Fitting an antibody around a tyrosine on an Immunity protein 35 domain

A tyrosine sits on a strand in the middle of this binding site, with both antibody chains gathered around it. It belongs to our target, an Immunity protein 35 domain-containing protein from Chloroflexota, of which this sequence may be just one domain. Every structure and outcome here is a computational prediction, with no assay behind it.

Target: MSVQAQELKRLAEKVLSDLGVTDYSELQLTYALKVEGKWRVSFDYGHRGGFASATTRKLGSFAADAKSGEIEGMWLDRSWK

Starting antibody Fv: VH: EVQLVESGGGLVQPGGSLRLSCAASGLTSSDSEMRWVRQAPGKGLEWVSLIDYDGGKAYADSVKGRFIISRHNSKNILYLQMNSLRAEDTAVYFCARFDFRVQDRVWGQGTAVTVSA VL: DIQLTQSPSFLSASVGDRVTITCRASQGSRFLFAWYQQKPGRAPKLLIYAADRLESGVPSRFSGSGSGTVFTLTISSLQPEDFATYYCQQNHGESWTFGQGTKLEIK

Predicted starting complex, target first:
């Protein structure tokens, strides 16, 4: 069974878990594209570590096979350099 | 900073062809989704086509079979080959870049295409 | 096909006014929804993405909200530089769909 758009948030949560990020809040999808059987997904999430009342949103993204749901790439943080 | 510059627009007769180019500069990566969006005079924005960073392509129904999107990865240039042009294709054509990993969107300034007898 | 209908098509307001523009989608998904500003002769500029996320560098007087099929762009205190046409936009699959635009004139 192929991955549908409503399952993308669950996959984003798996990405965070696989990368050891468990202390987060308010994970929200911000983009998704399905082309030629592959999902490209962007999301952000709240990070509660560090300073008190931290409200900074951090970025994440992943690519996944739409048929199997296999994560084919994952990226956290906007350190684009 | 990423910049996109379109070129190749001009005046062409119905049934003719034209190739648009979009040159990208300031890129830190050549991997991105690229799109063409057009705007007819005095009208709103209309999506035309995309090419994904893996080379996957899609087209609006209004241009399928007539327009071909492509990309030269080594030169960071996006192309739109427009064939069998019609009066309704008259528009300013913008290229746009989106990188889903860094979540940015960049637009070019557009190139004008006029299809007129 | 997804259709986006903006209202109003034309809006005239004074500096300092609170302005709200509405976009109705035939199918809605907030994380795929964005607002753009376009000034004459210029490229569109992203203001809001994912329905309520403010793009970097955009003044805080701009905000977005909405869910389901109805989305709004609000300018809390209109400034002279906000004269422009505003478009809502939604991704669905491979395509972008735009609303027909709202032209904002400042008196």

Numbering runs sequentially along each chain. That tyrosine is target Y31, and it accepts or donates hydrogen bonds with heavy-chain E33 and R35. Heavy-chain CDR-H2 faces target R40, CDR-H3 reaches toward target S42 and W75, and the light chain covers target Q28 through A32. Each mutant is built on, and compared with, the current lead, which at first is this starting design.

1. Q: Were the binder to carry light-chain A50M + G93N, how would it fare against the current lead? A: Likely worse. In CDR-L2, M50 rests on target T30 just as alanine does. In CDR-L3, N93 leans on target K34, which glycine only grazes. Meanwhile, heavy-chain F100 loses target W75, and heavy-chain Q103 loses target S42 and its hydrogen bond to the F43 backbone. The added bulk may unsettle CDR-H3, but either mutation could be responsible.

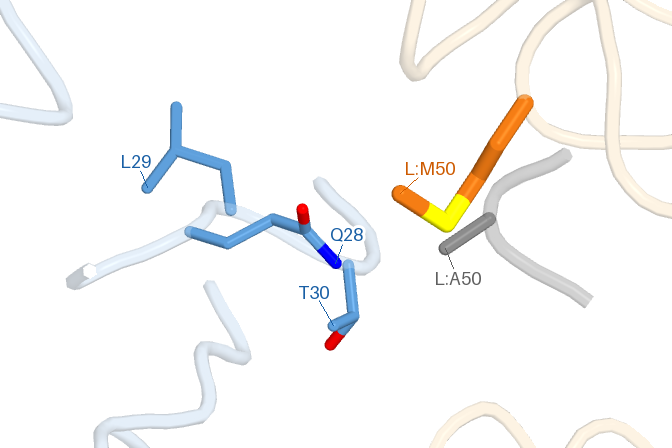
Light-chain A50M beside target Q28, L29 and T30, with the old side chain gray, the new one orange and target residues blue. The close-ups each come from a single predicted structure, whose polar contacts are dashed; the description keeps to bonds found in a majority of the models.

2. Q: Does heavy-chain E33P + light-chain G93F weaken or strengthen binding? A: It is predicted to weaken it greatly. The mutant cannot be placed reliably on the target. In the lead, CDR-H1's E33 hydrogen-bonds to target Y31 and touches L33. Proline cannot supply that bond and restricts the backbone, while F93 brings a large ring close to target L33 and K34. Both are plausible culprits.

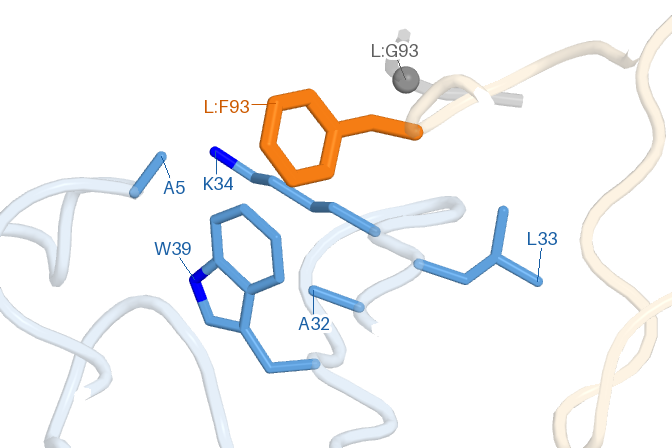
Light-chain G93F near target A32, L33 and K34.

3. Q: Does light-chain F31G confer improved recognition of the target? A: No, predicted recognition worsens. This CDR-L1 phenylalanine lies against target L29 and Y31, and glycine keeps no lasting contact. A new salt bridge from heavy-chain D54 to target K38 does not make up the difference. Since the mutation stands alone, it suggests that the ring's nonpolar cover is valuable here.

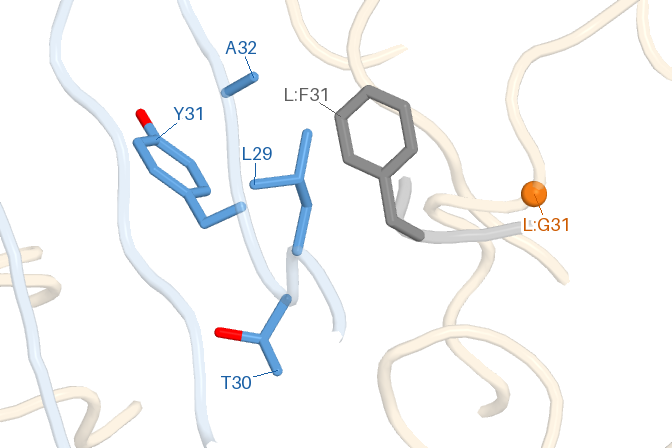
Light-chain F31G alongside target L29, T30, Y31 and A32.

4. Q: True or false: heavy-chain G56R + light-chain R53L makes this a weaker binder. A: True, it is predicted to be far weaker, and its position on the target becomes uncertain. Light-chain R53, in CDR-L2, hydrogen-bonds to target Q28 and forms a salt bridge with D44, despite the like charge of target R57 nearby. Leucine can do neither. Heavy-chain G56, in CDR-H2, only brushes target V35 and E36, and arginine may fit that loop poorly. The two effects cannot be separated.

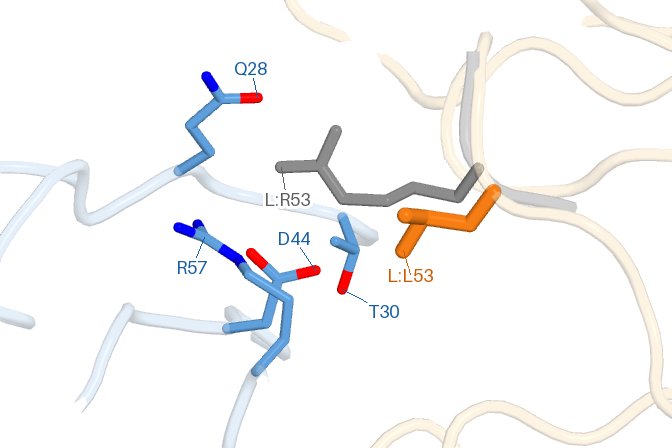
Light-chain R53L, laid onto the earlier design's pose, near target Q28, T30, D44 and R57.

5. Q: Briefly: heavy-chain F100M + R101Y and binding? A: The pair is predicted to impair it. In CDR-H3, F100 spans target Y31, R40, S61 and W75, and its backbone hydrogen-bonds to S42. Methionine keeps only R40, while Y101 preserves arginine's contact with W75. Heavy-chain L50 picks up target L33, but heavy-chain Q103 loses target S42 and F43. Giving up the broad ring is the likelier cause, though it is not tested alone.

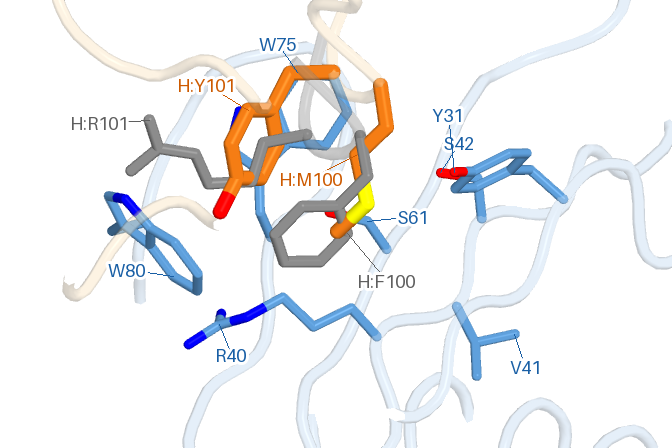
Heavy-chain F100M + R101Y among target Y31, R40, S42, S61 and W75.

6. Q: Would you expect heavy-chain F98L to help the binder engage the target? A: No, it should hinder engagement. Leucine still touches target Y31 from CDR-H3, and light-chain F31 gains target L8, but heavy-chain Q103 loses its bond to the target F43 backbone. A flat aromatic ring may support the loop beside Y31 better than a branched side chain does.

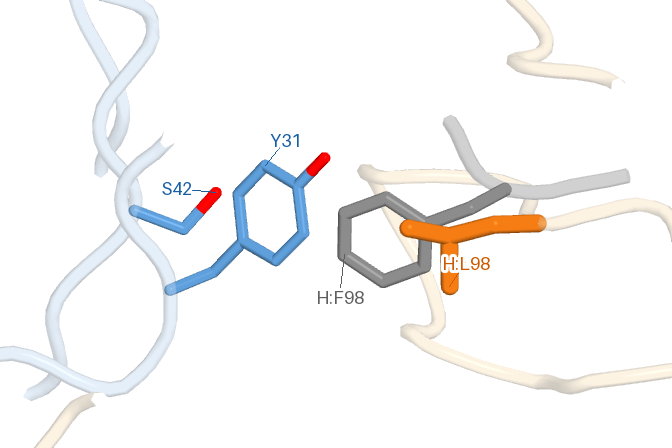
Heavy-chain F98L next to target Y31 and S42.

7. Q: How would a binder carrying heavy-chain R105A + light-chain F31S fare against the current lead? A: Likely worse, and no dependable binding arrangement emerges. Heavy-chain R105, in CDR-H3, only skims target Y31, whereas light-chain F31 covers both L29 and Y31. Small, polar serine probably leaves that patch bare, as glycine does, although losing the arginine may contribute.

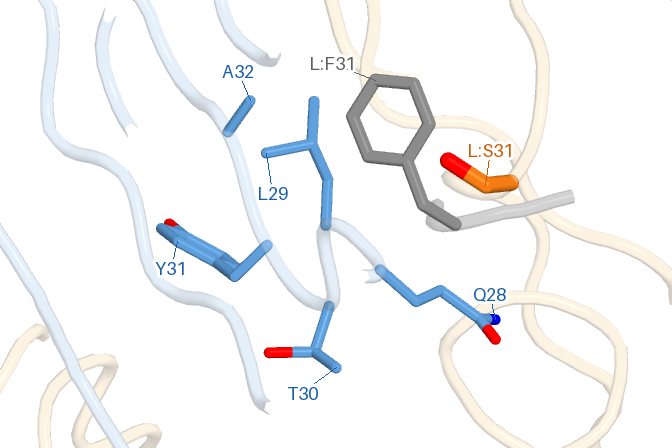
Light-chain F31S by target L29, T30, Y31 and A32.

8. Q: Does heavy-chain K57T weaken or strengthen binding? A: It strengthens predicted binding, and this mutant becomes the current lead. Lysine and threonine alike make only glancing contact with target V35 and E36 from CDR-H2. Nearby, heavy-chain L50 now meets target L33. A shorter, uncharged side chain may let the loop settle, but the contacts do not really explain the gain.

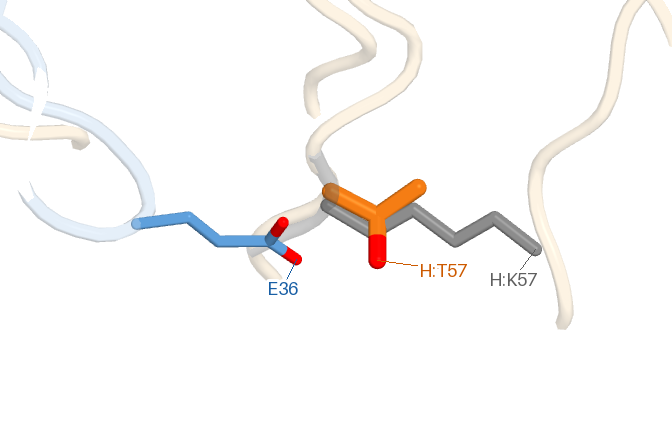
Heavy-chain K57T near target E36.

9. Q: Does light-chain F31L + Y49D improve recognition of the target? A: No, recognition is predicted to decline. In the current lead, F31 reaches target L29, Y31 and A32, while leucine holds only L29. Framework residue Y49 rests on target T30, and aspartate lets go of it. Light-chain R53 is no longer close to the like-charged target R57, but that is not enough. Both mutations remove an aromatic surface, so either may carry the cost.

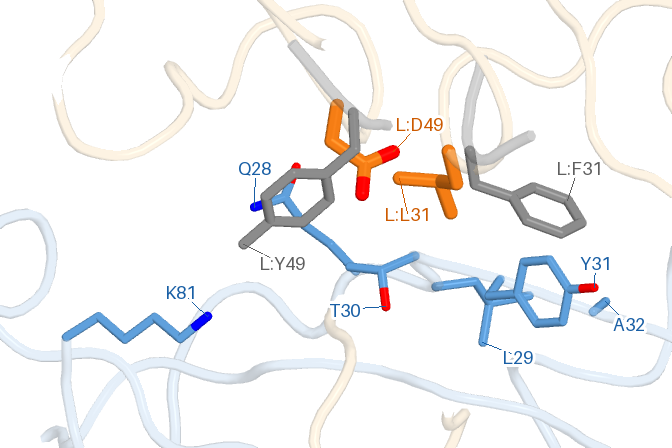
Light-chain F31L + Y49D along target L29, T30, Y31 and A32.

10. Q: True or false: heavy-chain F98P makes this a weaker binder. A: True, it is predicted to be much weaker, with no trustworthy placement on the target. Proline removes the aromatic ring beside target Y31 and constrains the backbone near the base of CDR-H3. The loop may then be unable to present heavy-chain F100 and Q103 properly.

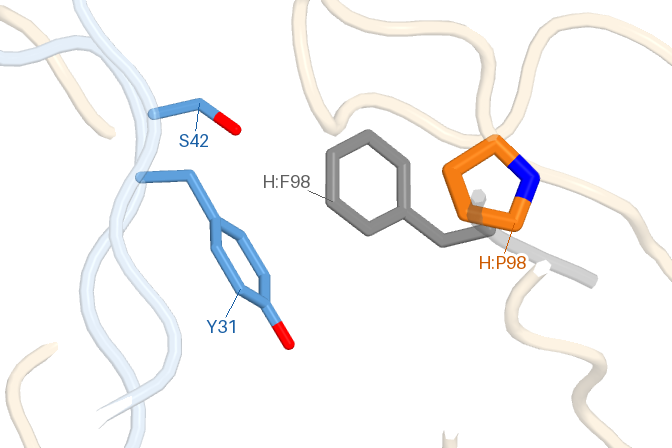
Heavy-chain F98P beside target Y31 and S42.

11. Q: Briefly: light-chain S29E + G93E and binding? A: The pair is predicted to improve it, and both mutations join K57T in the current lead. In CDR-L1, S29 has no stable partner, but E29 reaches target Q6 on the helix and hydrogen-bonds to it. Where G93 only grazes the target, E93 lies along K34 and forms a salt bridge with it. The backbones of light-chain E93 and E94 also hydrogen-bond to the K34 backbone. Unlike the asparagine and phenylalanine tried at 93, glutamate complements the lysine's charge, though E29 may account for some or all of the gain.

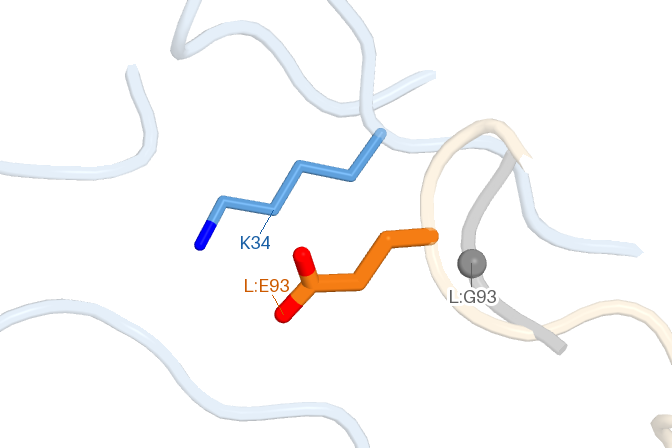
Light-chain G93E with target K34.

12. Q: Would you expect heavy-chain D31F + F98Y to help the binder engage the target? A: Yes, it should help, and the current lead takes on both mutations. Neither old residue holds a consistent contact in the preceding lead. In CDR-H1, the new F31 settles against target W75, a natural partner for a ring. Y98 sits against target Y31 and hydrogen-bonds to S42, keeping the aromatic character that leucine and proline lack while adding a hydroxyl. Heavy-chain F100 gives up target V41. Both new contacts look useful, but their shares are unknown.

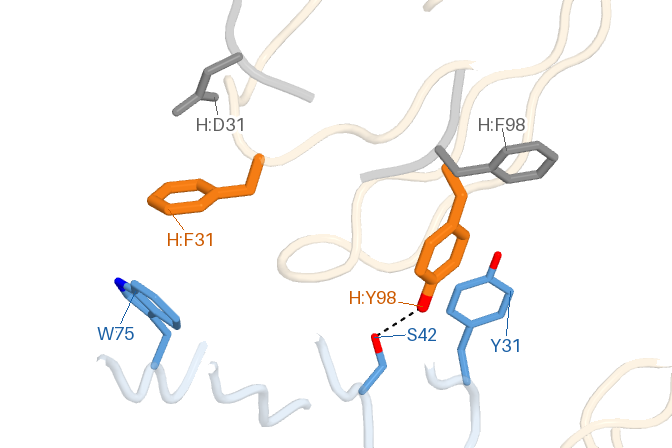
Heavy-chain F98Y + D31F with target Y31, S42 and W75.

13. Q: Were the binder to carry light-chain N91Q, how would it fare? A: Likely on par with the current lead, which stays. The longer CDR-L3 amide keeps contact with target Y31 and adds hydrogen bonds to it and to the A32 backbone. However, light-chain E93 loses its backbone bond to target K34, light-chain E29 no longer rests on Q6, and heavy-chain L50 loses V35. The gains and losses seem to cancel.

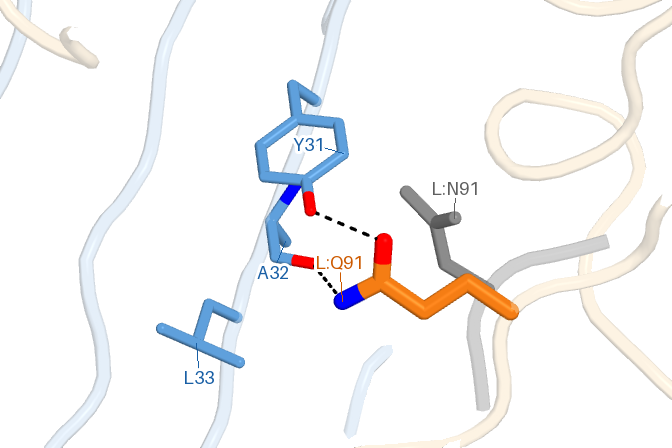
Light-chain N91Q against target Y31, A32 and L33.

14. Q: Does heavy-chain D52M + light-chain R30K weaken or strengthen binding? A: Neither; predicted binding is steady, so the lead is unchanged. In CDR-H2, D52 touches target V35 and forms a salt bridge with R40. Methionine trades that bridge for packing across L33, V35 and R40. Light-chain position 30 makes no lasting contact either way. Light-chain F31 gains target A5 and L8, while heavy-chain F31 loses W75 and heavy-chain T57 loses a backbone bond to E36. Nonpolar contact may offset the missing charge pair.

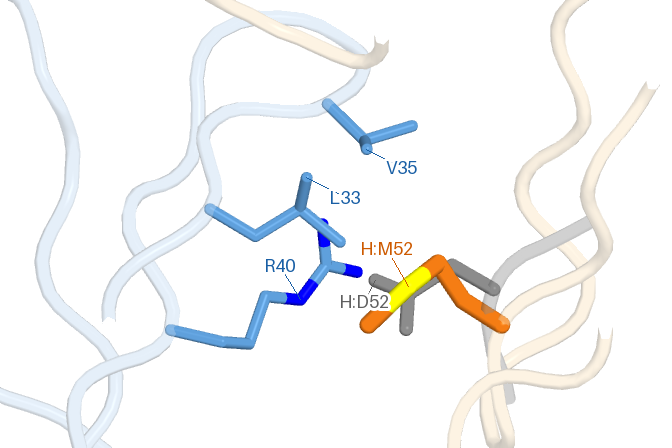
Heavy-chain D52M near target L33, V35 and R40.

15. Q: Does heavy-chain E33D confer improved recognition of the target? A: No; predicted recognition is about the same, and the lead keeps E33. The shorter acid still hydrogen-bonds to target Y31 and touches Y31 and L33. Heavy-chain F100 gains target Y31 but loses S61, W75 and its bond to S42, while heavy-chain Y98 adds packing against S42. Either carboxylate appears able to serve the tyrosine.

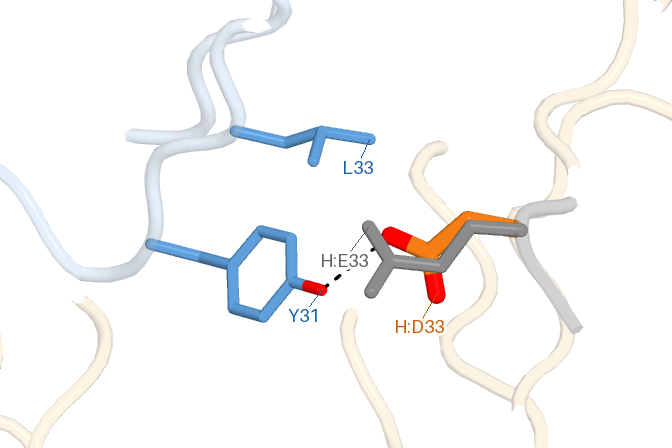
Heavy-chain E33D beside target Y31 and L33.

16. Q: True or false: heavy-chain Q103H makes this a weaker binder. A: False; its predicted binding hardly shifts, and Q103 stays. From CDR-H3, glutamine makes hydrogen bonds involving target T30, F43, G60 and K81. Histidine keeps only the one to the G60 backbone, but its ring touches F43 as well as S42 and L59. Light-chain F31 and A50 also gain target T30. Extra packing may compensate for the lost bonds.

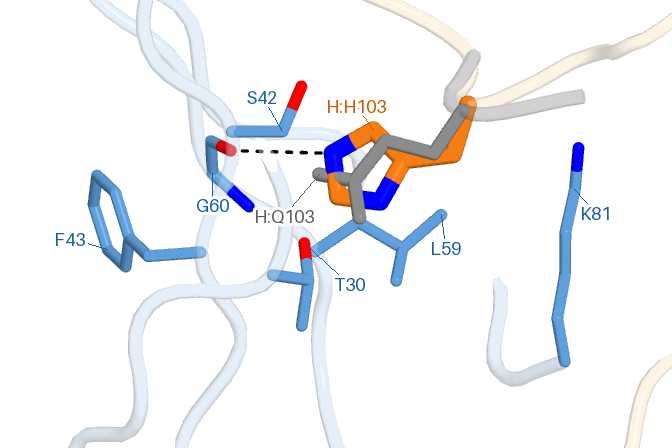
Heavy-chain Q103H among target T30, S42, F43, L59, G60 and K81.

17. Q: Briefly: heavy-chain D104E and binding? A: No real effect is predicted, and the lead keeps D104. This CDR-H3 aspartate only brushes target K81, and the longer glutamate finds no lasting partner. Heavy-chain R105 slips off target Y31 at no evident cost. Preserving the charge at such a peripheral position probably changes little.

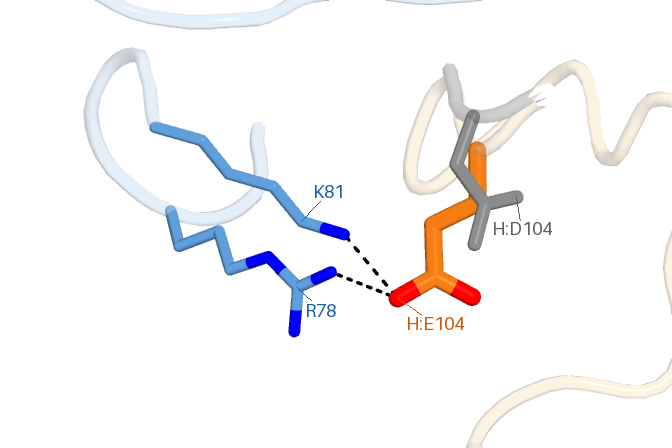
Heavy-chain D104E near target R78 and K81.

The best design overall is mutant 12, carrying heavy-chain D31F + K57T + F98Y and light-chain S29E + G93E. It is predicted to bind far better than the starting design, and its interface is modelled with confidence.

Final design: VH: EVQLVESGGGLVQPGGSLRLSCAASGLTSSFSEMRWVRQAPGKGLEWVSLIDYDGGTAYADSVKGRFIISRHNSKNILYLQMNSLRAEDTAVYFCARYDFRVQDRVWGQGTAVTVSA VL: DIQLTQSPSFLSASVGDRVTITCRASQGERFLFAWYQQKPGRAPKLLIYAADRLESGVPSRFSGSGSGTVFTLTISSLQPEDFATYYCQQNHEESWTFGQGTKLEIK

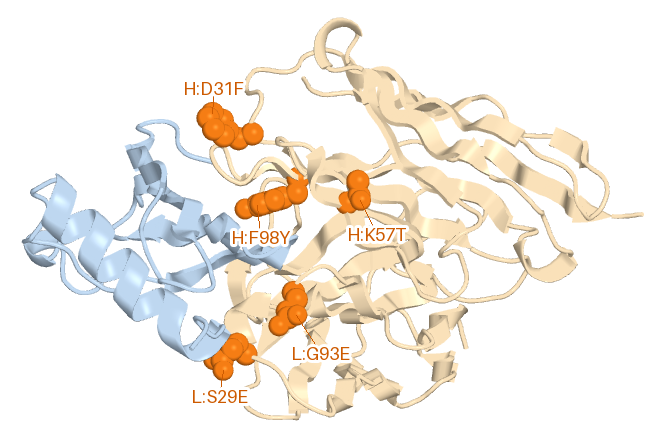
The whole final complex, with the target pale blue, the binder pale orange and side chains that differ from the start as orange spheres.

So what does this target want? The predictions favor aromatic rings around target Y31, at light-chain 31 and heavy-chain 98, with an acid at heavy-chain 33 to hydrogen-bond to it. The best design uses tyrosine at heavy-chain 98 to reach target S42, and phenylalanines at heavy-chain 31 and 100 to cover W75.

Around that core, they favor threonine over lysine at heavy-chain 57, and the pair of light-chain glutamates at 29 and 93, facing target Q6 and K34. Light-chain Y49 on target T30 and light-chain R53 against Q28 and D44 look worth keeping, though neither is changed alone. There is some latitude at heavy-chain 52 (aspartate or methionine), 103 (glutamine or histidine) and 104 (either acid), and at light-chain 91 (either amide).

The clearest things to avoid are stripping the ring from light-chain 31 and putting leucine or, above all, proline at heavy-chain 98. The pairs heavy-chain E33P + light-chain G93F and heavy-chain G56R + light-chain R53L also carry large predicted penalties.